A lone phenylalanine is the only aromatic residue at a largely helical site on the target, a response regulator transcription factor from Eggerthella sinensis. The sequence used here may be just one domain of that protein.

Target: EAPEDAARRLSQSIVARCDEIAAAYALSPRETEVFMLLAQGRTCSFVQEELVLAESTVKTHMSHIYGKLGVSGRQEMMDLLFGESKEKTGA

Starting minibinder, 65 residues: PSEEEKEKERLKKEIEELERIMYEKFGVPISEEVRRIIKQPGGIEVLKWLIREMKKEIEKLERRQ

Predicted complex (target, then binder):
């Protein structure tokens, strides 16, 4: 097994976790796009440029994402994604 | 410096040590995504998660060696 495959496994674990949460909390496709970039450590400015969205639009998506996840901001969102075992799957 | 800031610095040093082990011993570099997550103004929980994942990966690599 190549070392490069092991390196990508850690990175892919992050992406897979993000996908899992987006599906579990029923984020819309647009919300998912914004969420995925933020969860991978991208800034709000990067999201605006990458998705060609106005700042107010990105902030609106962020607010909706936080609401669906049951968190109050980015720090809590990151804790939900990567923190220990307090996961709640809202079915 | 606050208690949280000291803990965050300690965790970052631990991540650097784990990264060094992964790279030097197994040839496994940290990806850009992981580096960005480390730099977020996020919480200590993100760093703790990363440490747990890196330790798991090192354990897997050692068992295959």

All structures and binding outcomes are computational estimates, and none has been measured. The starting binder has no reliably predicted position on the target. Each design is made from the best design so far and compared with it, and only favorable edits are carried forward.

## Design 1

Ser31Pro and Glu33Arg are together computed to be favorable, and both are kept. The binder now takes a defined position. Pro31, in a loop, rests on target Ala7, Leu10 and Ser11. Arg33, in helix 2, lies along target Ser11, Ile14 and Val15 and hydrogen-bonds to target Gln40. Arginine plausibly suits this spot because its long stem covers nonpolar surface while its tip donates hydrogen bonds.

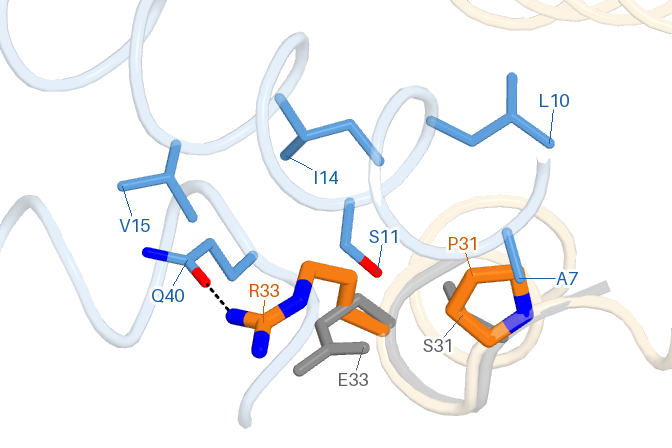
Ser31Pro and Glu33Arg, with old side chains gray and new ones orange, beside target Ala7, Leu10, Ser11, Ile14 and Gln40 in blue. Throughout, dashed lines are the polar contacts of just the one model drawn; the text goes by what most predictions agree on, which may be fewer bonds.

## Design 2

Pro31Ser, Arg33Glu and Gly42Pro are computed to be strongly unfavorable. With the previous edits reversed, the binder again lacks a reliable placement. The reversal could explain this alone, so little is learned about loop residue Gly42, which had only grazed target Gln75.

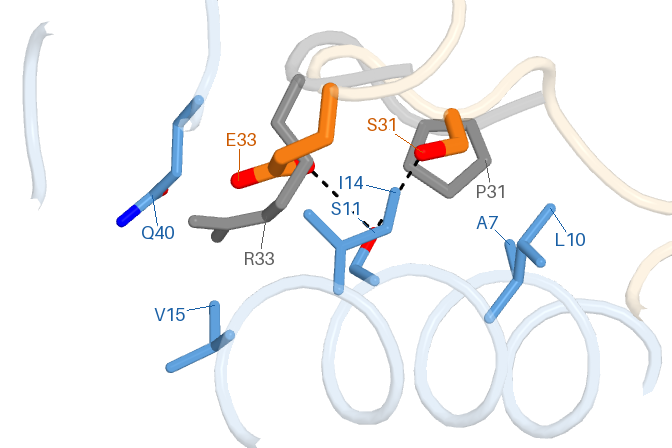
Pro31Ser and Arg33Glu near target Leu10, Ser11 and Gln40.

## Design 3

The combination of Arg36Lys, Gln40Glu and Gly43Ser is computed to be highly unfavorable, leaving no dependable model of the complex. Beforehand, Arg36 in helix 2 hydrogen-bonds to the backbone of target Gln40, while the binder's own Gln40, in a loop, hydrogen-bonds to target Arg74. These modest-looking edits may disturb that geometry, or the loop may need glycine's flexibility.

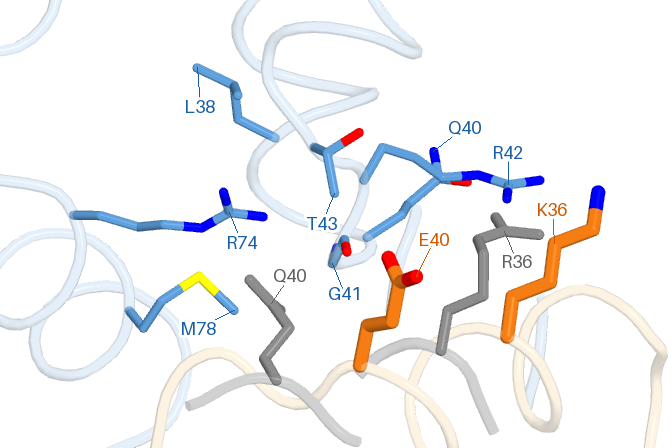
Arg36Lys and Gln40Glu beside target Gln40, Gly41, Arg42 and Arg74.

## Design 4

In helix 3, Trp49Phe and Glu53Ile are computed to be favorable and are carried forward. Phe49 keeps the tryptophan's contact with target Phe82 but gives up Ser13 and Ile14. Ile53 covers those two target residues and Leu10, where glutamate had made only glancing contact. A branched hydrocarbon probably suits this nonpolar patch better than a charge. Binder Ile37 and Val46 also gain contacts with target Phe82 and Met78, respectively, although a few contacts elsewhere are lost.

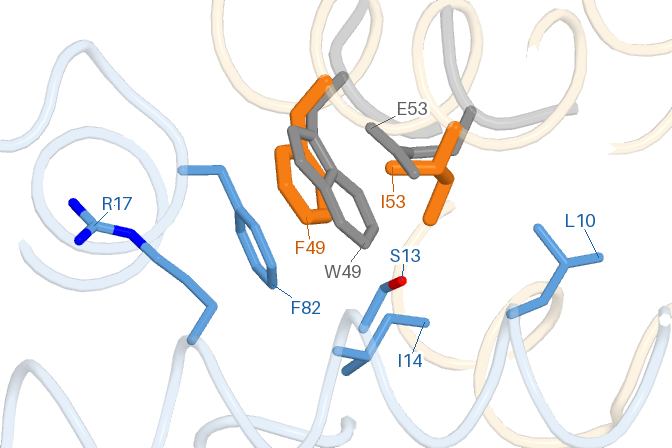
Trp49Phe and Glu53Ile against target Leu10, Ser13, Ile14 and Phe82.

## Design 5

Arg33Glu with Phe49Arg is computed to be very unfavorable. Glu33 still hydrogen-bonds to target Ser11 but no longer to target Gln40, and binder Gln40 loses its bonds to target Gly41 and Arg74. Arg49 stays on target Phe82 but brings a positive charge near target Arg17, which may repel it.

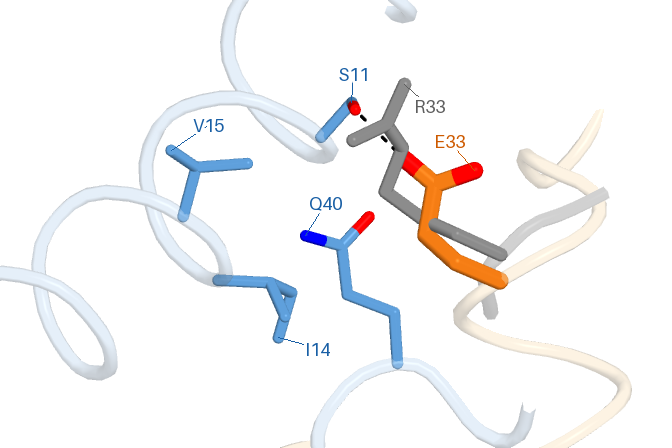
Arg33Glu with target Ser11, Ile14 and Gln40.

## Design 6

Together, Arg36Tyr, Glu45Lys and Phe49Asn are computed to be strongly unfavorable, and the binder's position becomes uncertain. The edits replace the arginine that bonds to the target backbone, a glutamate against target Gly83 and the ring against target Phe82. Any of them could be responsible.

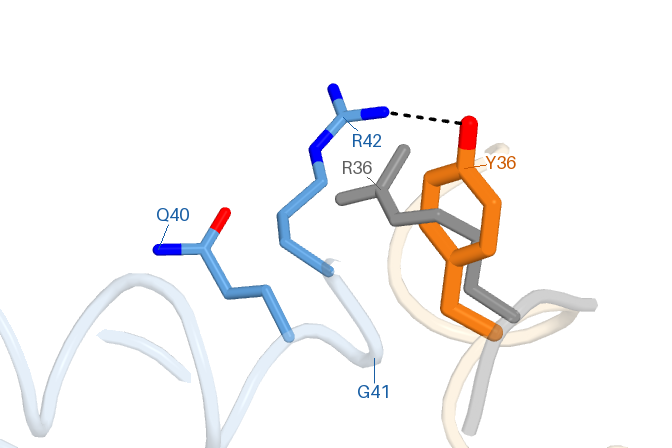
Arg36Tyr beside target Gln40, Gly41 and Arg42.

## Design 7

Met22Gln and Ile37Tyr are computed to be unfavorable by a wide margin, with no trustworthy placement. Met22, in helix 1, had touched target Leu10, and Ile37, in helix 2, had nestled among target Ile14, Gln40, Met78 and Phe82. Tyrosine may be too bulky for that space, and glutamine too polar for the leucine.

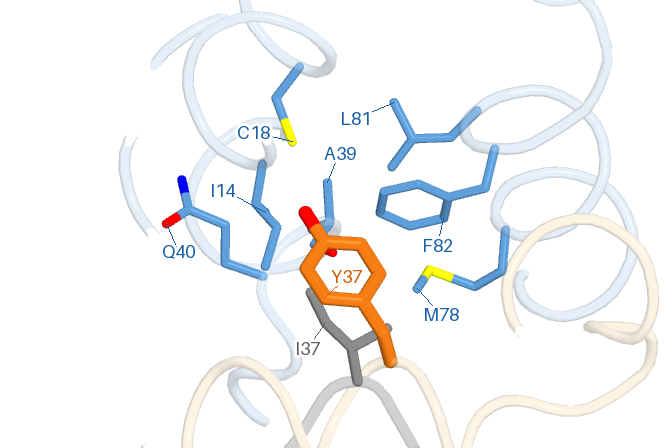
Ile37Tyr, laid onto the earlier design's pose, among target Ile14, Gln40, Met78 and Phe82.

## Design 8

Glu45Pro and Arg64Ala, computed to be favorable, join the best design so far. Early in helix 3, Pro45 meets target Asp79, whereas glutamate lay against Gly83. At the far end, Ala64 makes no lasting contact, whereas arginine touched target Glu1 and sat near target Arg9. Both edits may ease repulsion, one near the aspartate and the other near Arg9.

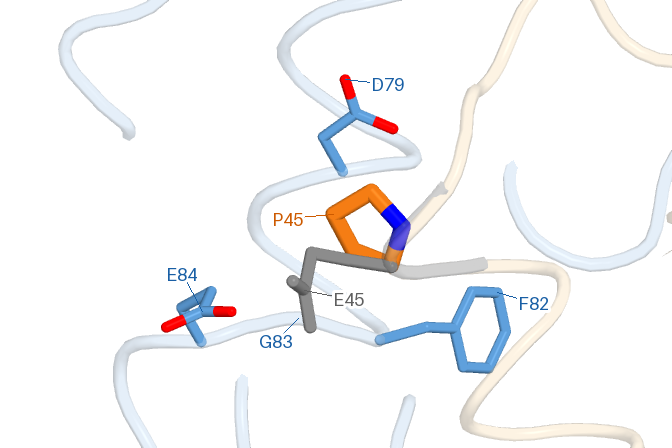
Glu45Pro near target Asp79, Phe82 and Gly83.

## Design 9

Pairing Pro31Phe with Arg33Lys is computed to be highly unfavorable. Despite its size, Phe31 only brushes target Leu10 and loses Ala7. Lys33 preserves both of arginine's hydrogen bonds, yet binder Ile37 comes away from target Met78 and Phe82. Keeping the polar partners is apparently not enough when nonpolar packing loosens.

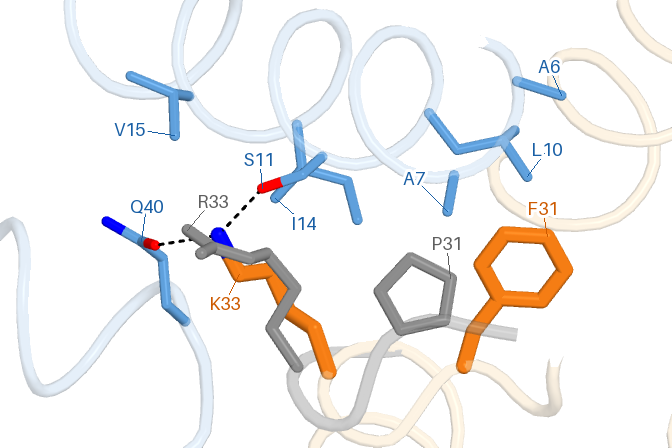
Pro31Phe and Arg33Lys with target Ala7, Leu10, Ser11 and Gln40.

## Design 10

Pro45Met and Glu57Trp are computed to be very unfavorable, and no convincing complex emerges. Glu57, in helix 3, had formed a salt bridge with target Arg9 while resting against Ala6 and Leu10. Tryptophan cannot replace that charge pairing, although losing the proline beside target Asp79 may also matter.

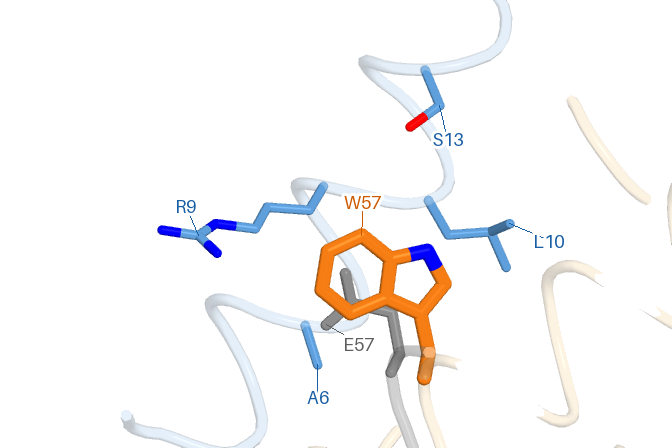
Glu57Trp beside target Ala6, Arg9 and Leu10.

## Design 11

For Arg36Tyr with Pro41Ile, the computed outcome is strongly unfavorable, and the binder cannot be placed reliably. Pro41 had sat against target Arg74 and Gln75, perhaps stiffening its loop. Tyrosine again replaces the arginine that reaches the target backbone, but the accompanying edit prevents assigning the loss to it.

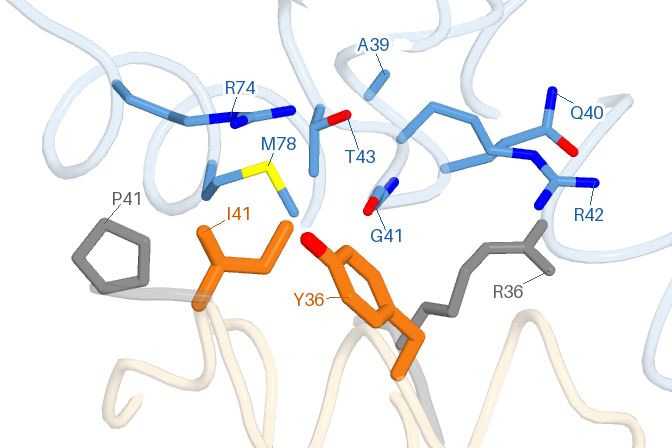
Arg36Tyr and Pro41Ile, laid onto the earlier design's pose, near target Gln40, Arg42 and Arg74.

## Design 12

Arg52Lys, Ile53Glu and Lys60Glu are computed to be unfavorable. Glu53 gains a hydrogen bond to target Ser13 but gives up Leu10 and Ile14, and binder Met22 also leaves that leucine. The new bond seems poor compensation for the lost packing. Glu60 trades a like-charge neighbor, target Arg9, for another, target Glu1, while position 52 has no consistent contact either way.

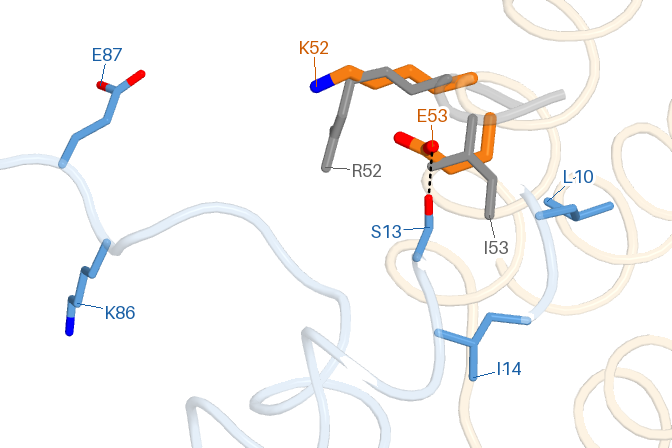
Arg52Lys and Ile53Glu with target Leu10, Ser13 and Ile14.

## Design 13

Arg36Trp and Gly42Glu are computed to be highly unfavorable, leaving the binding position unresolved. Tryptophan may fit poorly where arginine lay across target Gly41 and Arg42. Glutamate also adds bulk and negative charge to a binder loop that passes close to target Asp79.

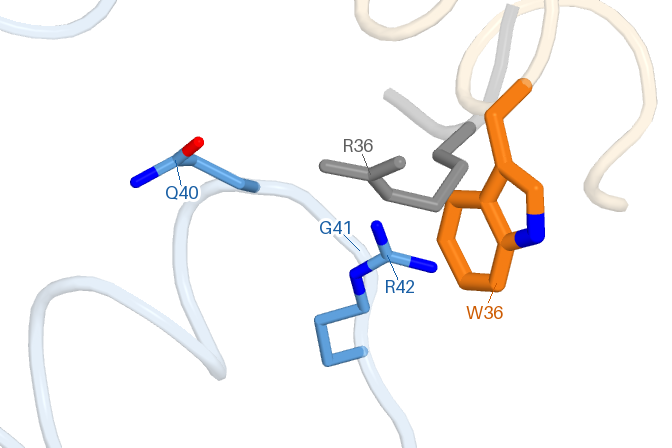
Arg36Trp against target Gln40, Gly41 and Arg42.

## Design 14

In helix 2, Arg33His and Ile37Met are computed to be strongly unfavorable. His33 touches target Ser11, Ile14 and Gln40 but makes neither of arginine's hydrogen bonds, possibly for lack of reach. Met37 keeps isoleucine's nonpolar partners while losing target Gln40, and binder Glu57 slips off target Ala6.

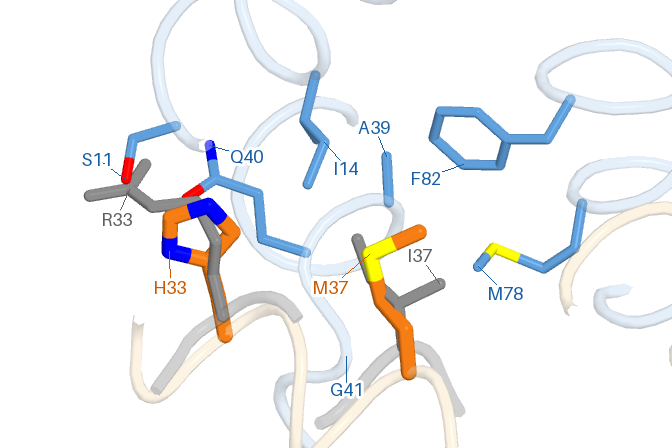
Arg33His and Ile37Met among target Ser11, Ile14, Gln40, Met78 and Phe82.

## Design 15

Arg33Lys with Gly42Asp is computed to be very unfavorable. Lys33 retains the hydrogen bond to target Gln40 but loses the one to Ser11, along with the Ile14 contact. Asp42 gains a backbone hydrogen bond to target Gln75 and touches Met78. These gains appear to be outweighed, as binder Ile37 leaves target Met78 and Phe82 and binder Gln40 releases target Arg74.

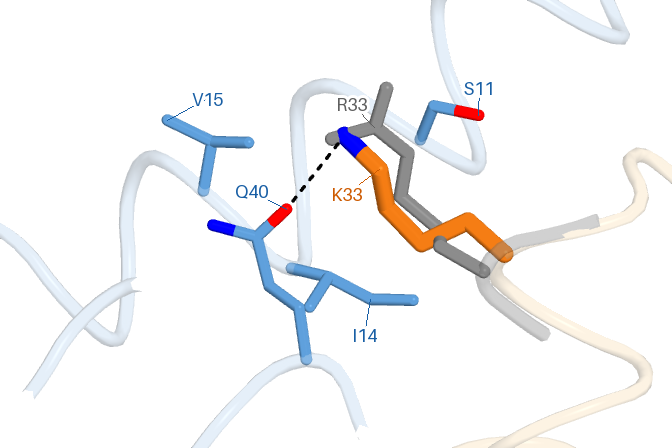
Arg33Lys beside target Ser11, Ile14 and Gln40.

## Design 16

Pro29Glu, Val34Ile and Lys60Arg are computed to be favorable, and all are retained. One carbon larger than valine, Ile34 in helix 2 packs against target Leu10 and Ile14, plausibly filling a gap. Arg60 adds contact with target Arg9 despite their like charges. Loop position 29 only skims target Ala7 before and after, so its contacts explain nothing of the gain.

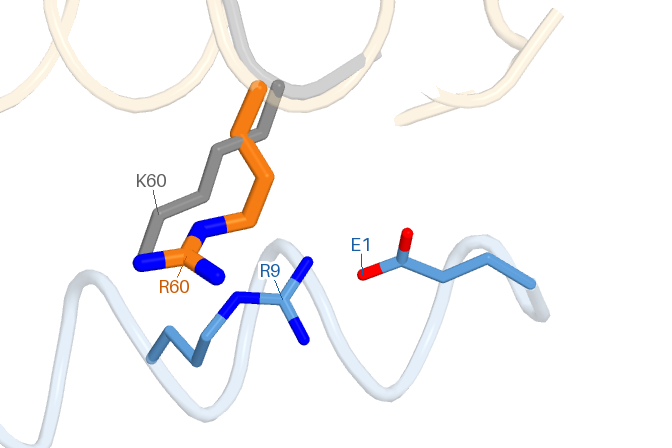
Lys60Arg near target Glu1 and Arg9.

## Design 17

The computed effect of Arg33Glu and Gly43Ser is unfavorable. Glu33 again loses the hydrogen bond to target Gln40 and the contact with Ile14. Binder Ile37 also leaves target Ile14, and binder Gln40 parts from target Gly41 and Arg74. Ser43 hydrogen-bonds to target Asp79, as the glycine backbone did, making position 33 the likelier cause.

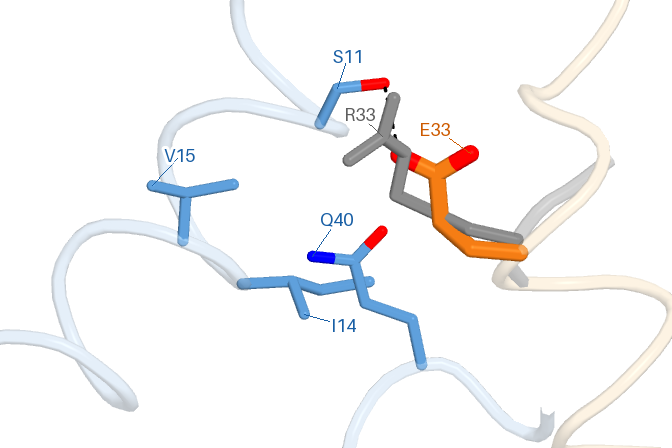
Arg33Glu alongside target Ser11, Ile14, Val15 and Gln40.

## Design 18

Ile34Gln, Arg36Ile and Glu57Gln are computed to be strongly unfavorable, and the prediction settles on no reliable arrangement. The edits put a polar group beside target Leu10 and Ile14, remove the donor to the target backbone and neutralize the partner of target Arg9. Their separate costs cannot be told apart.

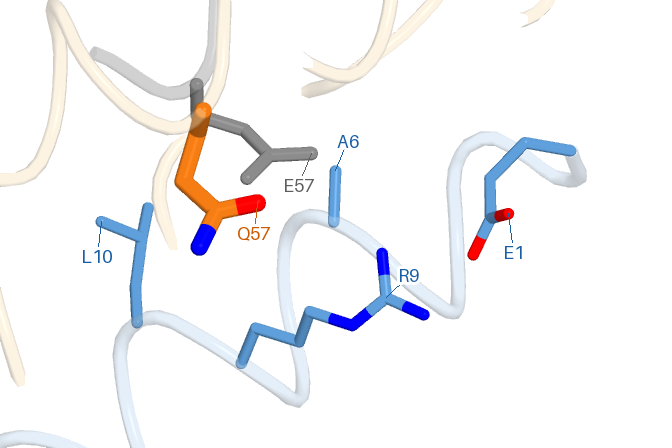
Glu57Gln with target Ala6, Arg9 and Leu10.

## Design 19

Glu29Phe, Arg33Leu and Glu57Asp are computed to be highly unfavorable. Leu33 covers target Ser11, Ile14 and Gln40, but its side chain cannot hydrogen-bond, and binder Ile37 loses target Gln40. The shorter Asp57 keeps the salt bridge to target Arg9 but no longer reaches Ala6. Phe29 scarcely meets target Ala7, so the cost probably comes from the other two edits.

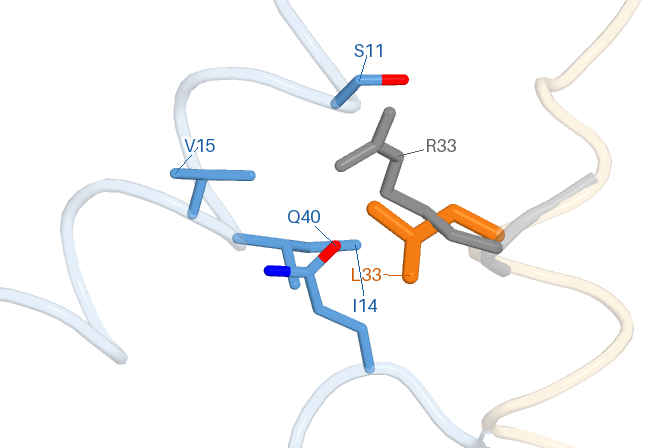
Arg33Leu against target Ser11, Ile14 and Gln40.

## What the target favors

The best design overall is design 16, whose confidently modelled interface is computed to be far more favorable than the start. It carries Pro29Glu, Ser31Pro, Glu33Arg, Val34Ile, Glu45Pro, Trp49Phe, Glu53Ile, Lys60Arg and Arg64Ala.

Final sequence: PSEEEKEKERLKKEIEELERIMYEKFGVEIPERIRRIIKQPGGIPVLKFLIRIMKKEIERLERAQ

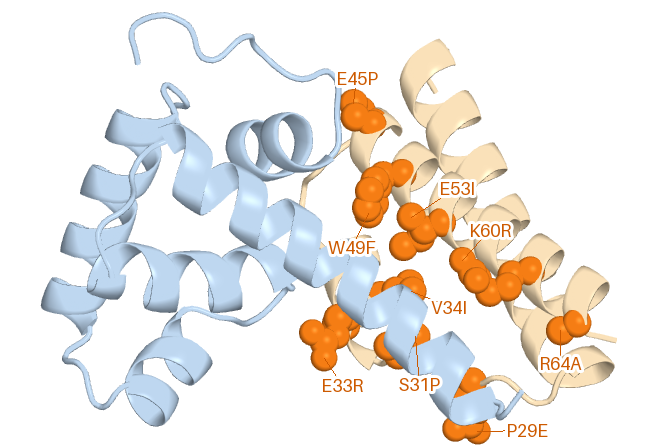
The final complex, with the target pale blue, the binder pale orange and side chains that differ from the start as orange spheres.

Because edits always come in groups, preferences at single positions remain inferences. The predictions favor a closely fitted nonpolar core: binder Met22, Pro31, Ile34 and Ile53 over the patch formed by target Leu10 and Ile14, and binder Ile37, Val46 and Phe49 over that formed by target Met78 and Phe82.

Around this core, they favor long polar side chains: binder Arg33 bonding to target Ser11 and Gln40, binder Arg36 to the target backbone, binder Gln40 to target Arg74, and binder Glu57 to target Arg9. Near target Gln75 and Asp79, they favor a compact, uncharged turn of prolines and glycines. They disfavor designs that replace Arg33 or Arg36, even with lysine, put a bulky ring at binder position 37, or bring polar and charged side chains into the core.